The starting design is an antibody Fv modelled against the SH3b domain of the probable endopeptidase p60 from Listeria grayi.

Target sequence: KVEKSVSATWLNVRHAPDANEKILTSLKGRTVVKVESSEANGWNKISFDNGKTGYVNGKYLSDAK

Starting Fv: VH: QVQLVQSGAEVKKPGSSVKVSCKASGGSFRNKLIHWVRQAPGQGLEWMGEIFPAKGSTDYNQRFKGRVTITADESTSTAYMELSSLRSEDTAVYYCAREPDDDEDSRGYIWGQGTLVTVSS VL: DIVMTQTPLSLSVTPGQPASISCRSSQSLLDPDLPISLHWYLQKPGQSPQLLIYEASNRFSGVPDRFSGSGSGTDFTLKISRVEAEDVGVYYCMQLLVLPLTFGQGTKLEIK

Computed backbone of the complex, before any changes:
């Protein structure tokens, strides 16, 4: 599992790995998340905040350094 | 409740530098972005840059061409903005603003009270 | 840089009448991976800016429901259904999709 940081000011988290799926919440920039898996289409399953999970577009994740 | 308190007004000569401070109290400092925004008299708002204190990482508006330096001191919970090679058009109120807390449905930046910097020959 | 253009730059409104402020961005602010990256601020005389509307249409906590925001893509509108004396000040739209963050020129609201 890899820690990554949100690189957008706010990033939508969806319940499934597709931009047409329901938005669960949004994460503020520089929020550190754990990447649980990466989809071929560029979507990442992440865990965040008290063990919640969801999917984000990986183009808005960067190294957590 | 988080508050940002800025240093007092300054009068500077052209060609000199100014360093404005922004002290955060009543909340988290290291894990929140601090932005600097200025407003010339009778004019609109202009974003200058930002810093993430935990890493010291910065991003700057290229319009300032390297004249702006933003730093942060975690031990005092204070951010600084230094503007060098001052010109008369740099006369403005300089604001710091901290990104909102995210433990509730809040998107509001927390703003300092502003610091007037006057550049006159 | 994304240029934000506000119209009008000045409004004089009779108390109780509606007001409408337009903000247009030089490029689309829509990205399905992001919330709409457009906020509205009010700067009352002698004060720091305060958030009114975030993500184009959401009222910030404590903002009266006479304020509403709408729009998508490049065209955004702030409406005040019934202007009150306390609403005087300068209204700014701000985009936060890409750096540098940029503001509209401001719209000064006055009571006539």
């Amino acid at each position: 599992k890899v820690e990554k940081s949100v690189s957008a000011t706010w990033l939508n988290v969806r319940h499934a790995p597709d931009a047409n799926e329901k938005i669960l919440t949004s994460l503020k920039g520089r929020t550190v998340v754990k990447v649980e898996s990466s989809e071929a289409n560029g979507w990442n399953k992440i865990s965040f905040d008290n063990g919640k999970t969801g999917y984000v577009n990986g183009k808005y994740l960067s190294d957590a350094k | 409740q988080v508050q940002l308190v800025q240093s007092g007004a300054e009068v500077k000569k052209p060609g000199s530098s100014v360093k404005v401070s922004c002290k955060a109290s009543g909340g988290s400092f290291r894990n929140k972005l601090i932005h600097w925004v200025r407003q010339a008299p009778g004019q609109g708002l202009e974003w200058m840059g930002e810093i993430f204190p935990a890493k010291g990482s910065t991003d700057y508006n290229q319009r300032f061409k390297g004249r702006v330096t933003i730093t942060a001191d975690e031990s005092t919970s204070t951010a600084y903005m230094e503007l060098s090679s001052l010109r008369s058009e740099d006369t403005a109120v300089y604001y710091c603003a901290r990104e909102p807390d995210d433990d509730e449905d809040s998107r509001g930046y927390i703003w300092g009270q502003g610091t007037l910097v006057t550049v006159s020959s | 840089d994304i240029v934000m253009t506000q119209t009008p730059l000045s409004l004089s409104v009779t108390p109780g009448q509606p007001a409408s402020i337009s903000c247009r961005s030089s490029q689309s602010l829509l990205d399905p991976d992001l919330p709409i990256s457009l906020h509205w601020y009010l700067q009352k005389p002698g004060q720091s800016p305060q958030l009114l509307i975030y993500e184009a249409s959401n009222r910030f906590s404590g903002v009266p429901d006479r304020f509403s925001g709408s729009g998508s893509g490049t065209d955004f509108t702030l409406k005040i259904s019934r202007v009150e004396a306390e609403d005087v000040g300068v209204y700014y739209c701000m985009q936060l999709l890409v750096l540098p963050l940029t503001f509209g020129q401001g719209t000064k609201l006055e009571i006539k």

Every structure and binding outcome here is a computer prediction, with nothing measured. Numbering runs sequentially along each chain, without an antibody numbering scheme.

Light-chain CDR-L1, from D31 to P35, lies across target W10, L11, N12 and Y60, with light-chain D33 also reaching target N57 and K59. Heavy-chain R107 rests against target W10. Heavy-chain L33, E50 and F52 gather around target R30, while heavy-chain K32 sits near the similarly charged target K28. Each candidate is built from the working design, meaning the best so far, and compared with it.

## Candidate 1

With heavy-chain L33Q + R107Y and light-chain D33K, the predicted hold on the target is far looser. The model finds no reliable placement, so only the old contacts offer clues. Light-chain D33 forms a salt bridge with target K59, and lysine would turn that attraction into repulsion. The heavy-chain mutations also alter contacts with target R30 and W10, so the blame may be shared.

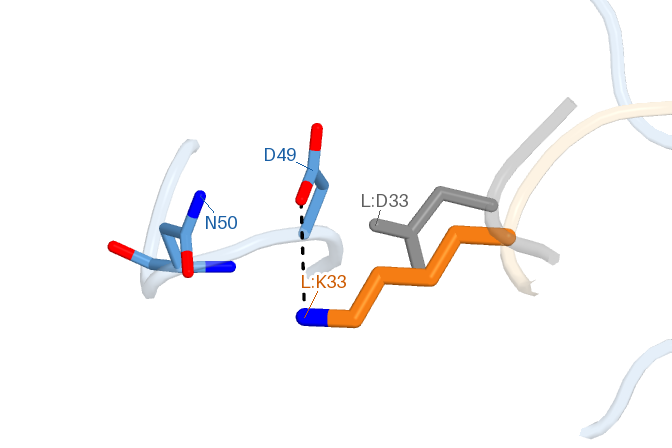
Light-chain D33K with target D49 and N50, the old binder overlaid on the new pose; the old side chain is gray, the new one orange and target residues blue. In every panel, a dashed line is a polar contact in that particular model; only those that persist from model to model count as bonds in the text.

## Candidate 2

Predicted affinity after heavy-chain N31D + L33D and light-chain L97F turns out slightly higher. In heavy-chain CDR-H1, L33 simply leans against target R30, whereas aspartate forms a salt bridge with it. The other mutated positions have no steady contact before or after. Heavy-chain E99 also pairs with target K28, although light-chain L96 lets go of target T9. Better charge matching is the likely benefit, though no mutation is isolated. All three enter the working design.

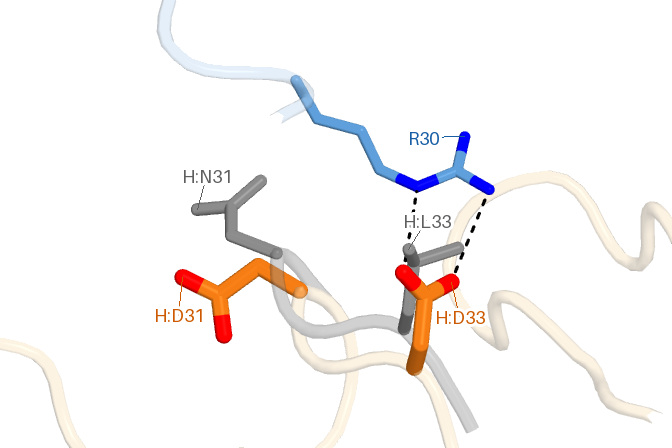
Heavy-chain L33D + N31D with target R30.

## Candidate 3

Heavy-chain K55Q with light-chain P35N loses heavily on predicted affinity, and no trustworthy pose emerges. Heavy-chain K55 only grazes target K65, but light-chain P35 sits against target W10 and N12. Proline both restrains a loop and offers a nonpolar surface, which makes its loss the more plausible cause.

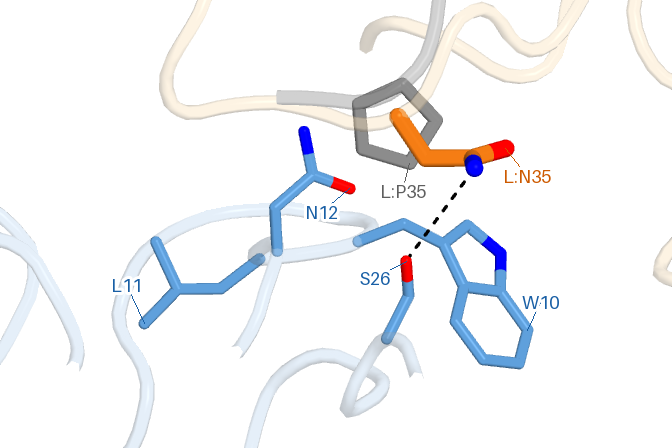
Light-chain P35N with target W10, L11, N12 and S26.

## Candidate 4

Heavy-chain F52M + K55D + D102S makes modelled binding weaker. In CDR-H2, methionine keeps the phenylalanine's contact with target R30, which the new aspartate hardly reaches. In CDR-H3, serine gives up the salt bridge from heavy-chain D102 to target K28. That loss may outweigh the contacts that other heavy-chain residues gain with target R30.

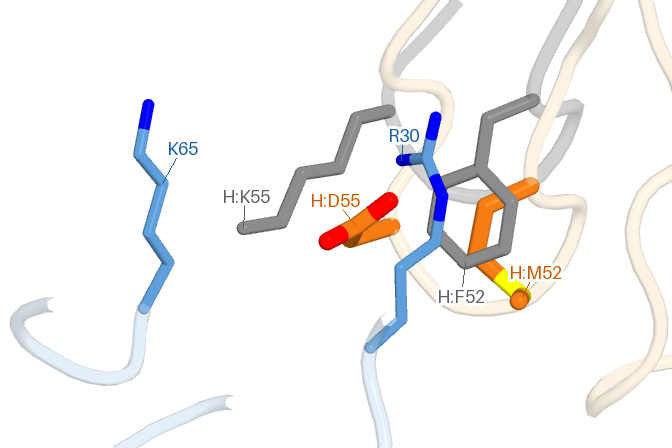
Heavy-chain F52M + K55D with target R30 and K65.

## Candidate 5

The computed grip of heavy-chain K32D with light-chain D31V is far looser than the working design's, and its pose is uncertain. Removing a positive charge near target K28 looks sensible on paper. However, light-chain D31 lies against target Y60 and hydrogen bonds to it, and a valine side chain cannot make that bond. Either mutation could be responsible.

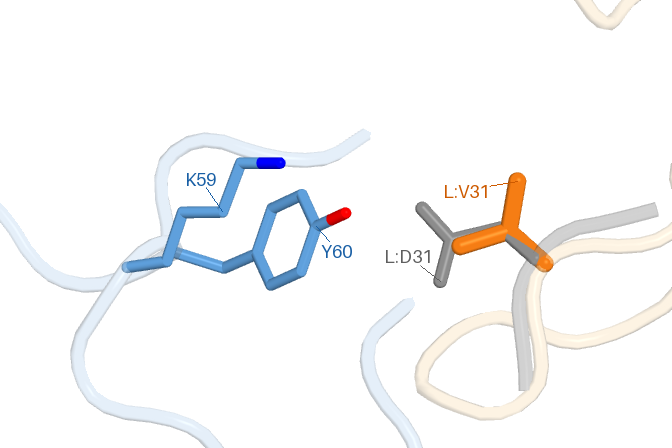
Light-chain D31V with target K59 and Y60.

## Candidate 6

Following heavy-chain F52E + E99T, predicted affinity comes out higher. Heavy-chain position 52 trades contact with target R30 for a salt bridge to target K28, while heavy-chain position 99 gives up its own bridge to that lysine and just brushes target W10.

Heavy-chain D33 now pairs with target K28 too, heavy-chain E50 pairs with target R30, and heavy-chain K32 no longer crowds the target lysine. This arrangement of acids seems to suit the basic patch better. Both mutations are carried forward.

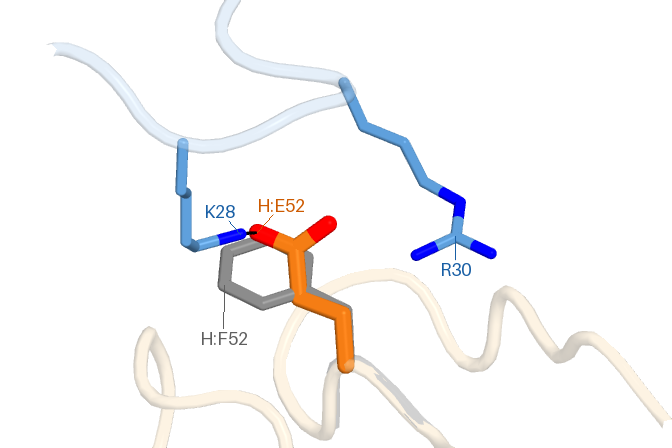
Heavy-chain F52E with target K28 and R30, the old binder overlaid on the new pose.

## Candidate 7

Against the working design, light-chain V98F loses on modelled affinity. This CDR-L3 position only skims target T9 with either side chain, so the ring adds bulk without finding a surface to cover. Some polar contacts appear on the heavy-chain side, and the contacts do not really explain the drop.

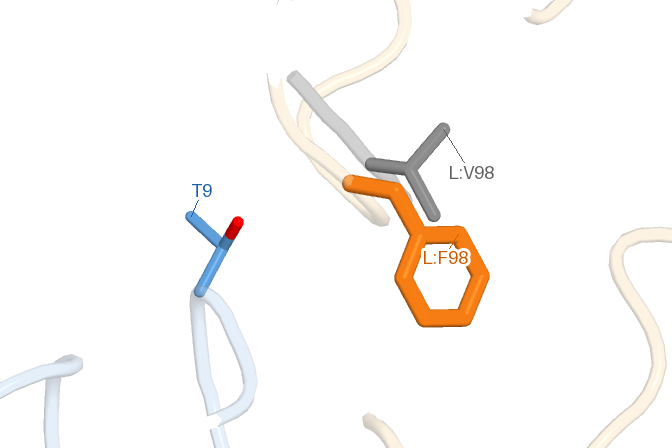
Light-chain V98F with target T9.

## Candidate 8

Light-chain D33F + P35H is predicted to make binding much weaker. Phenylalanine keeps the backbone hydrogen bond to target N12 and spreads over target W43, N57, K59 and Y60, but loses the aspartate's hydrogen bond to N57. Histidine stays against target W10 and adds a backbone bond, while heavy-chain R107 leaves that tryptophan. Touching more of the target apparently fails to make up for losing a well-placed acid and a loop-stiffening proline.

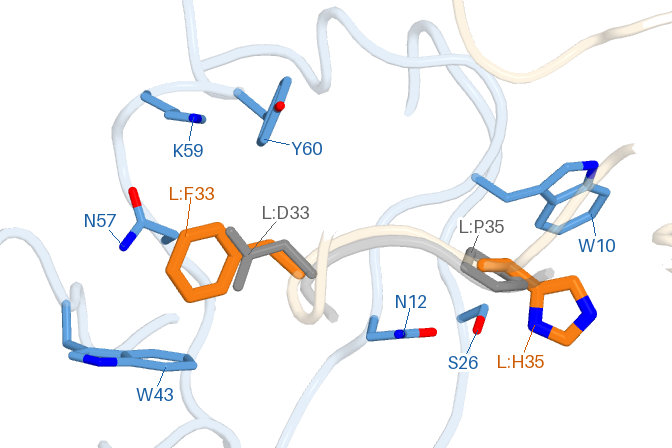
Light-chain D33F + P35H with target W10, N12, W43, N57, K59 and Y60.

## Candidate 9

Heavy-chain R107M with light-chain V98S + L99V has a far looser expected hold. Heavy-chain R107 lies along target W10 and S26, whereas methionine makes no lasting contact. Shortening light-chain L99 largely pulls it off target T9, and light-chain position 98 stays marginal. Arginine stacks well on tryptophan, so that loss probably matters, though the shorter CDR-L3 side chain may cost something too.

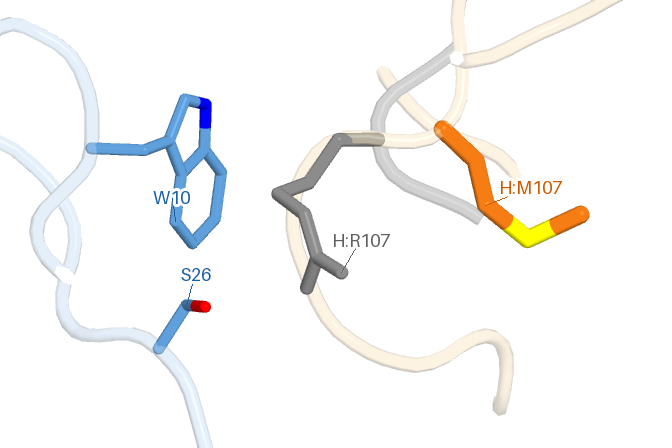
Heavy-chain R107M with target W10 and S26.

## Candidate 10

Computed affinity after light-chain S37M is essentially unchanged. The serine in CDR-L1 has no regular partner, and the longer methionine reaches target W10. The added contact brings no clear benefit by itself, so the working design stays as it is.

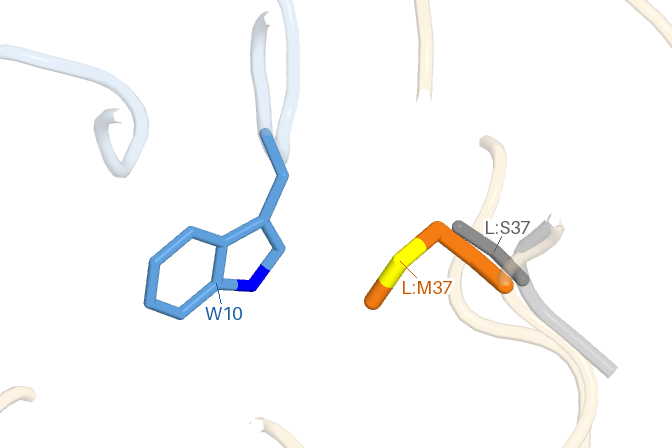
Light-chain S37M with target W10.

## Candidate 11

Heavy-chain S57D with light-chain L34P + L96A loses by a wide margin on predicted affinity. Heavy-chain position 57 still meets target R30, and light-chain position 96 keeps its backbone bond to target T9. The conspicuous change is at light-chain position 34, which abandons target L11, Y60 and a backbone hydrogen bond to N12, touching W10 instead. Its neighbours also lose hydrogen bonds to target Y60 and N12. Proline has no backbone NH and few available conformations, so it probably distorts CDR-L1 here.

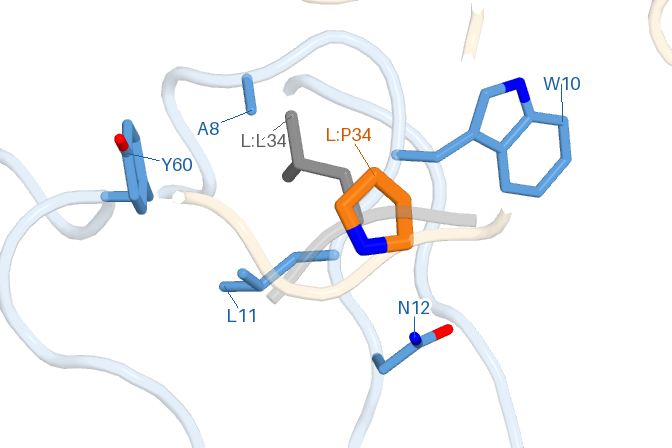
Light-chain L34P with target A8, W10, L11, N12 and Y60.

## Candidate 12

Heavy-chain E52D + T99E makes predicted binding weaker. Aspartate has the same charge as glutamate but is one carbon shorter, and the salt bridge to target K28 disappears, suggesting that reach matters. The restored heavy-chain E99 settles against target W10 while heavy-chain R107 loses that contact, which offers another possible explanation.

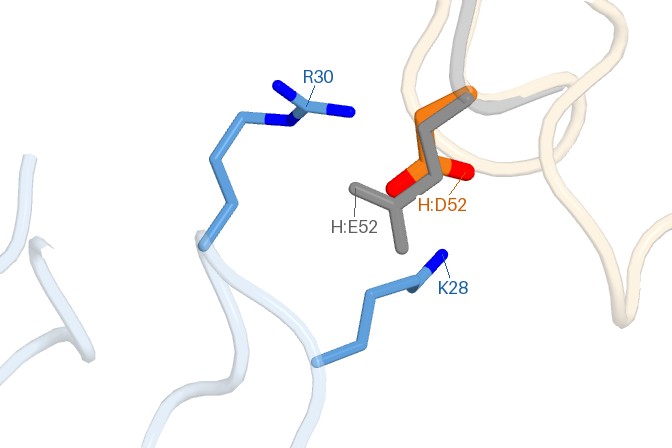
Heavy-chain E52D with target K28 and R30.

## Candidate 13

With heavy-chain E52Q and light-chain D33L + L99Q, the modelled hold is far looser, and the Fv has no dependable pose. The mutations remove the charge that pairs with target K28, the side chain that hydrogen bonds to target N57, and the leucine resting on target T9. Any of these could contribute.

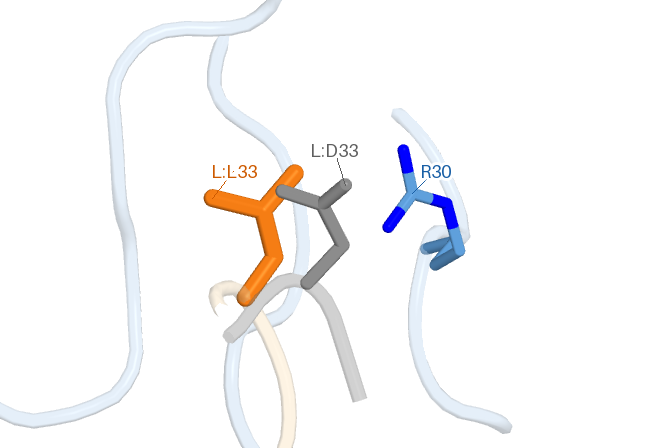
Light-chain D33L with target R30, the old binder overlaid on the new pose.

## Candidate 14

Expected affinity following light-chain S37M + L96A + V98F turns out slightly higher. Methionine again reaches target W10, alanine preserves the backbone bond to target T9, and phenylalanine now lies against target A8 and Y60. Light-chain F97 gains a backbone bond with target T9 and light-chain D31 a salt bridge with target K59, although light-chain L34 loses its bond to target N12.

Alone, light-chain V98F is predicted to be unfavorable and S37M neutral. Trimming light-chain L96 may let CDR-L3 seat the ring, but that is an inference. All three join the working design.

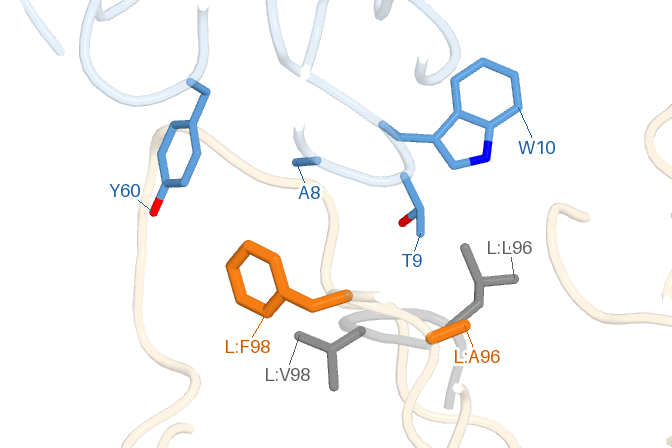
Light-chain V98F + L96A with target A8, T9, W10 and Y60.

## Candidate 15

Heavy-chain T99E wins narrowly on predicted affinity and is kept, restoring the starting residue. Threonine has no steady contact here and glutamate only grazes target W10, so direct contacts do not explain the gain. The result does point toward heavy-chain E52D as the liability in candidate 12, although the light chain differs between the two.

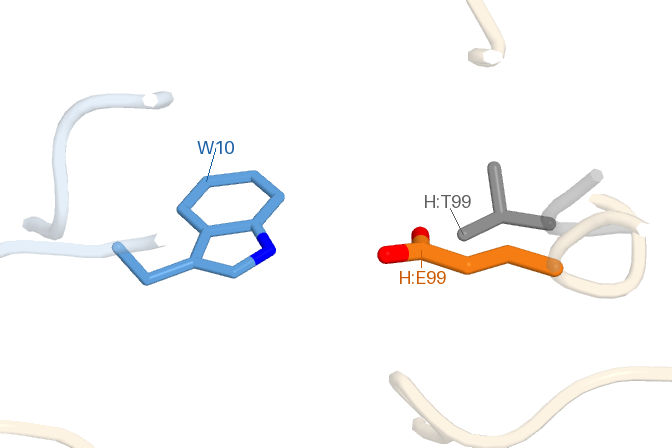
Heavy-chain T99E with target W10.

## Candidate 16

Heavy-chain E99M with light-chain L34Y + F98M makes computed binding much weaker. Heavy-chain M99 finds no partner. Light-chain Y34 keeps target Y60 but exchanges target L11 for A8 and W10, while light-chain M98 retains the ring's partners and adds target S7. Meanwhile, heavy-chain E52 loses its salt bridge to target K28 and heavy-chain R107 comes off target W10. The bulkier tyrosine, the missing acid or both may unsettle the wider interface.

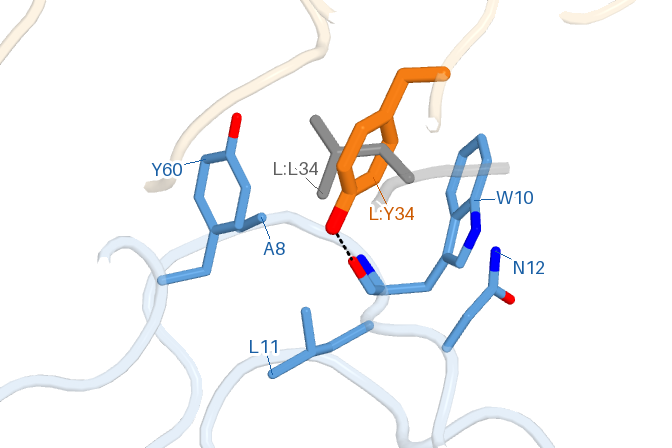
Light-chain L34Y with target A8, W10, L11, N12 and Y60.

## The resulting design and what the target wants

The best design is candidate 15, predicted to bind far better than the start. It carries heavy-chain N31D + L33D + F52E and light-chain S37M + L96A + L97F + V98F, and its interface is modelled with confidence.

Final Fv: VH: QVQLVQSGAEVKKPGSSVKVSCKASGGSFRDKDIHWVRQAPGQGLEWMGEIEPAKGSTDYNQRFKGRVTITADESTSTAYMELSSLRSEDTAVYYCAREPDDDEDSRGYIWGQGTLVTVSS VL: DIVMTQTPLSLSVTPGQPASISCRSSQSLLDPDLPIMLHWYLQKPGQSPQLLIYEASNRFSGVPDRFSGSGSGTDFTLKISRVEAEDVGVYYCMQAFFLPLTFGQGTKLEIK

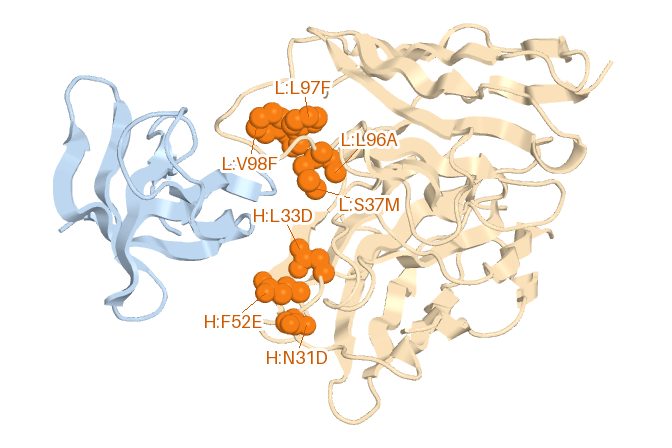
The whole final complex, with the target pale blue, the binder pale orange and side chains that differ from the start as orange spheres.

The predictions favor an acidic heavy-chain surface facing target K28 and R30. Heavy-chain D33 bridges both, E52 reaches the lysine, and E50 and D59 pair with the arginine. Length appears to count as well as charge, with glutamate preferred at heavy-chain position 52.

Across target W10, L11, N12, N57, K59 and Y60, they favor an intact light-chain CDR-L1: aspartates at 31 and 33, leucine at 34 and proline at 35. Every candidate altering one of these fares far worse, though always alongside other mutations. Heavy-chain R107 is best kept against target W10, and light-chain L99 against target T9. Light-chain F98 is favored only in the company of light-chain A96 and M37.

The predictions argue against removing the acids that face the target's basic residues without a replacement, putting bulky rings or a new proline into the core of CDR-L1, and counting on an extra contact alone to raise predicted affinity.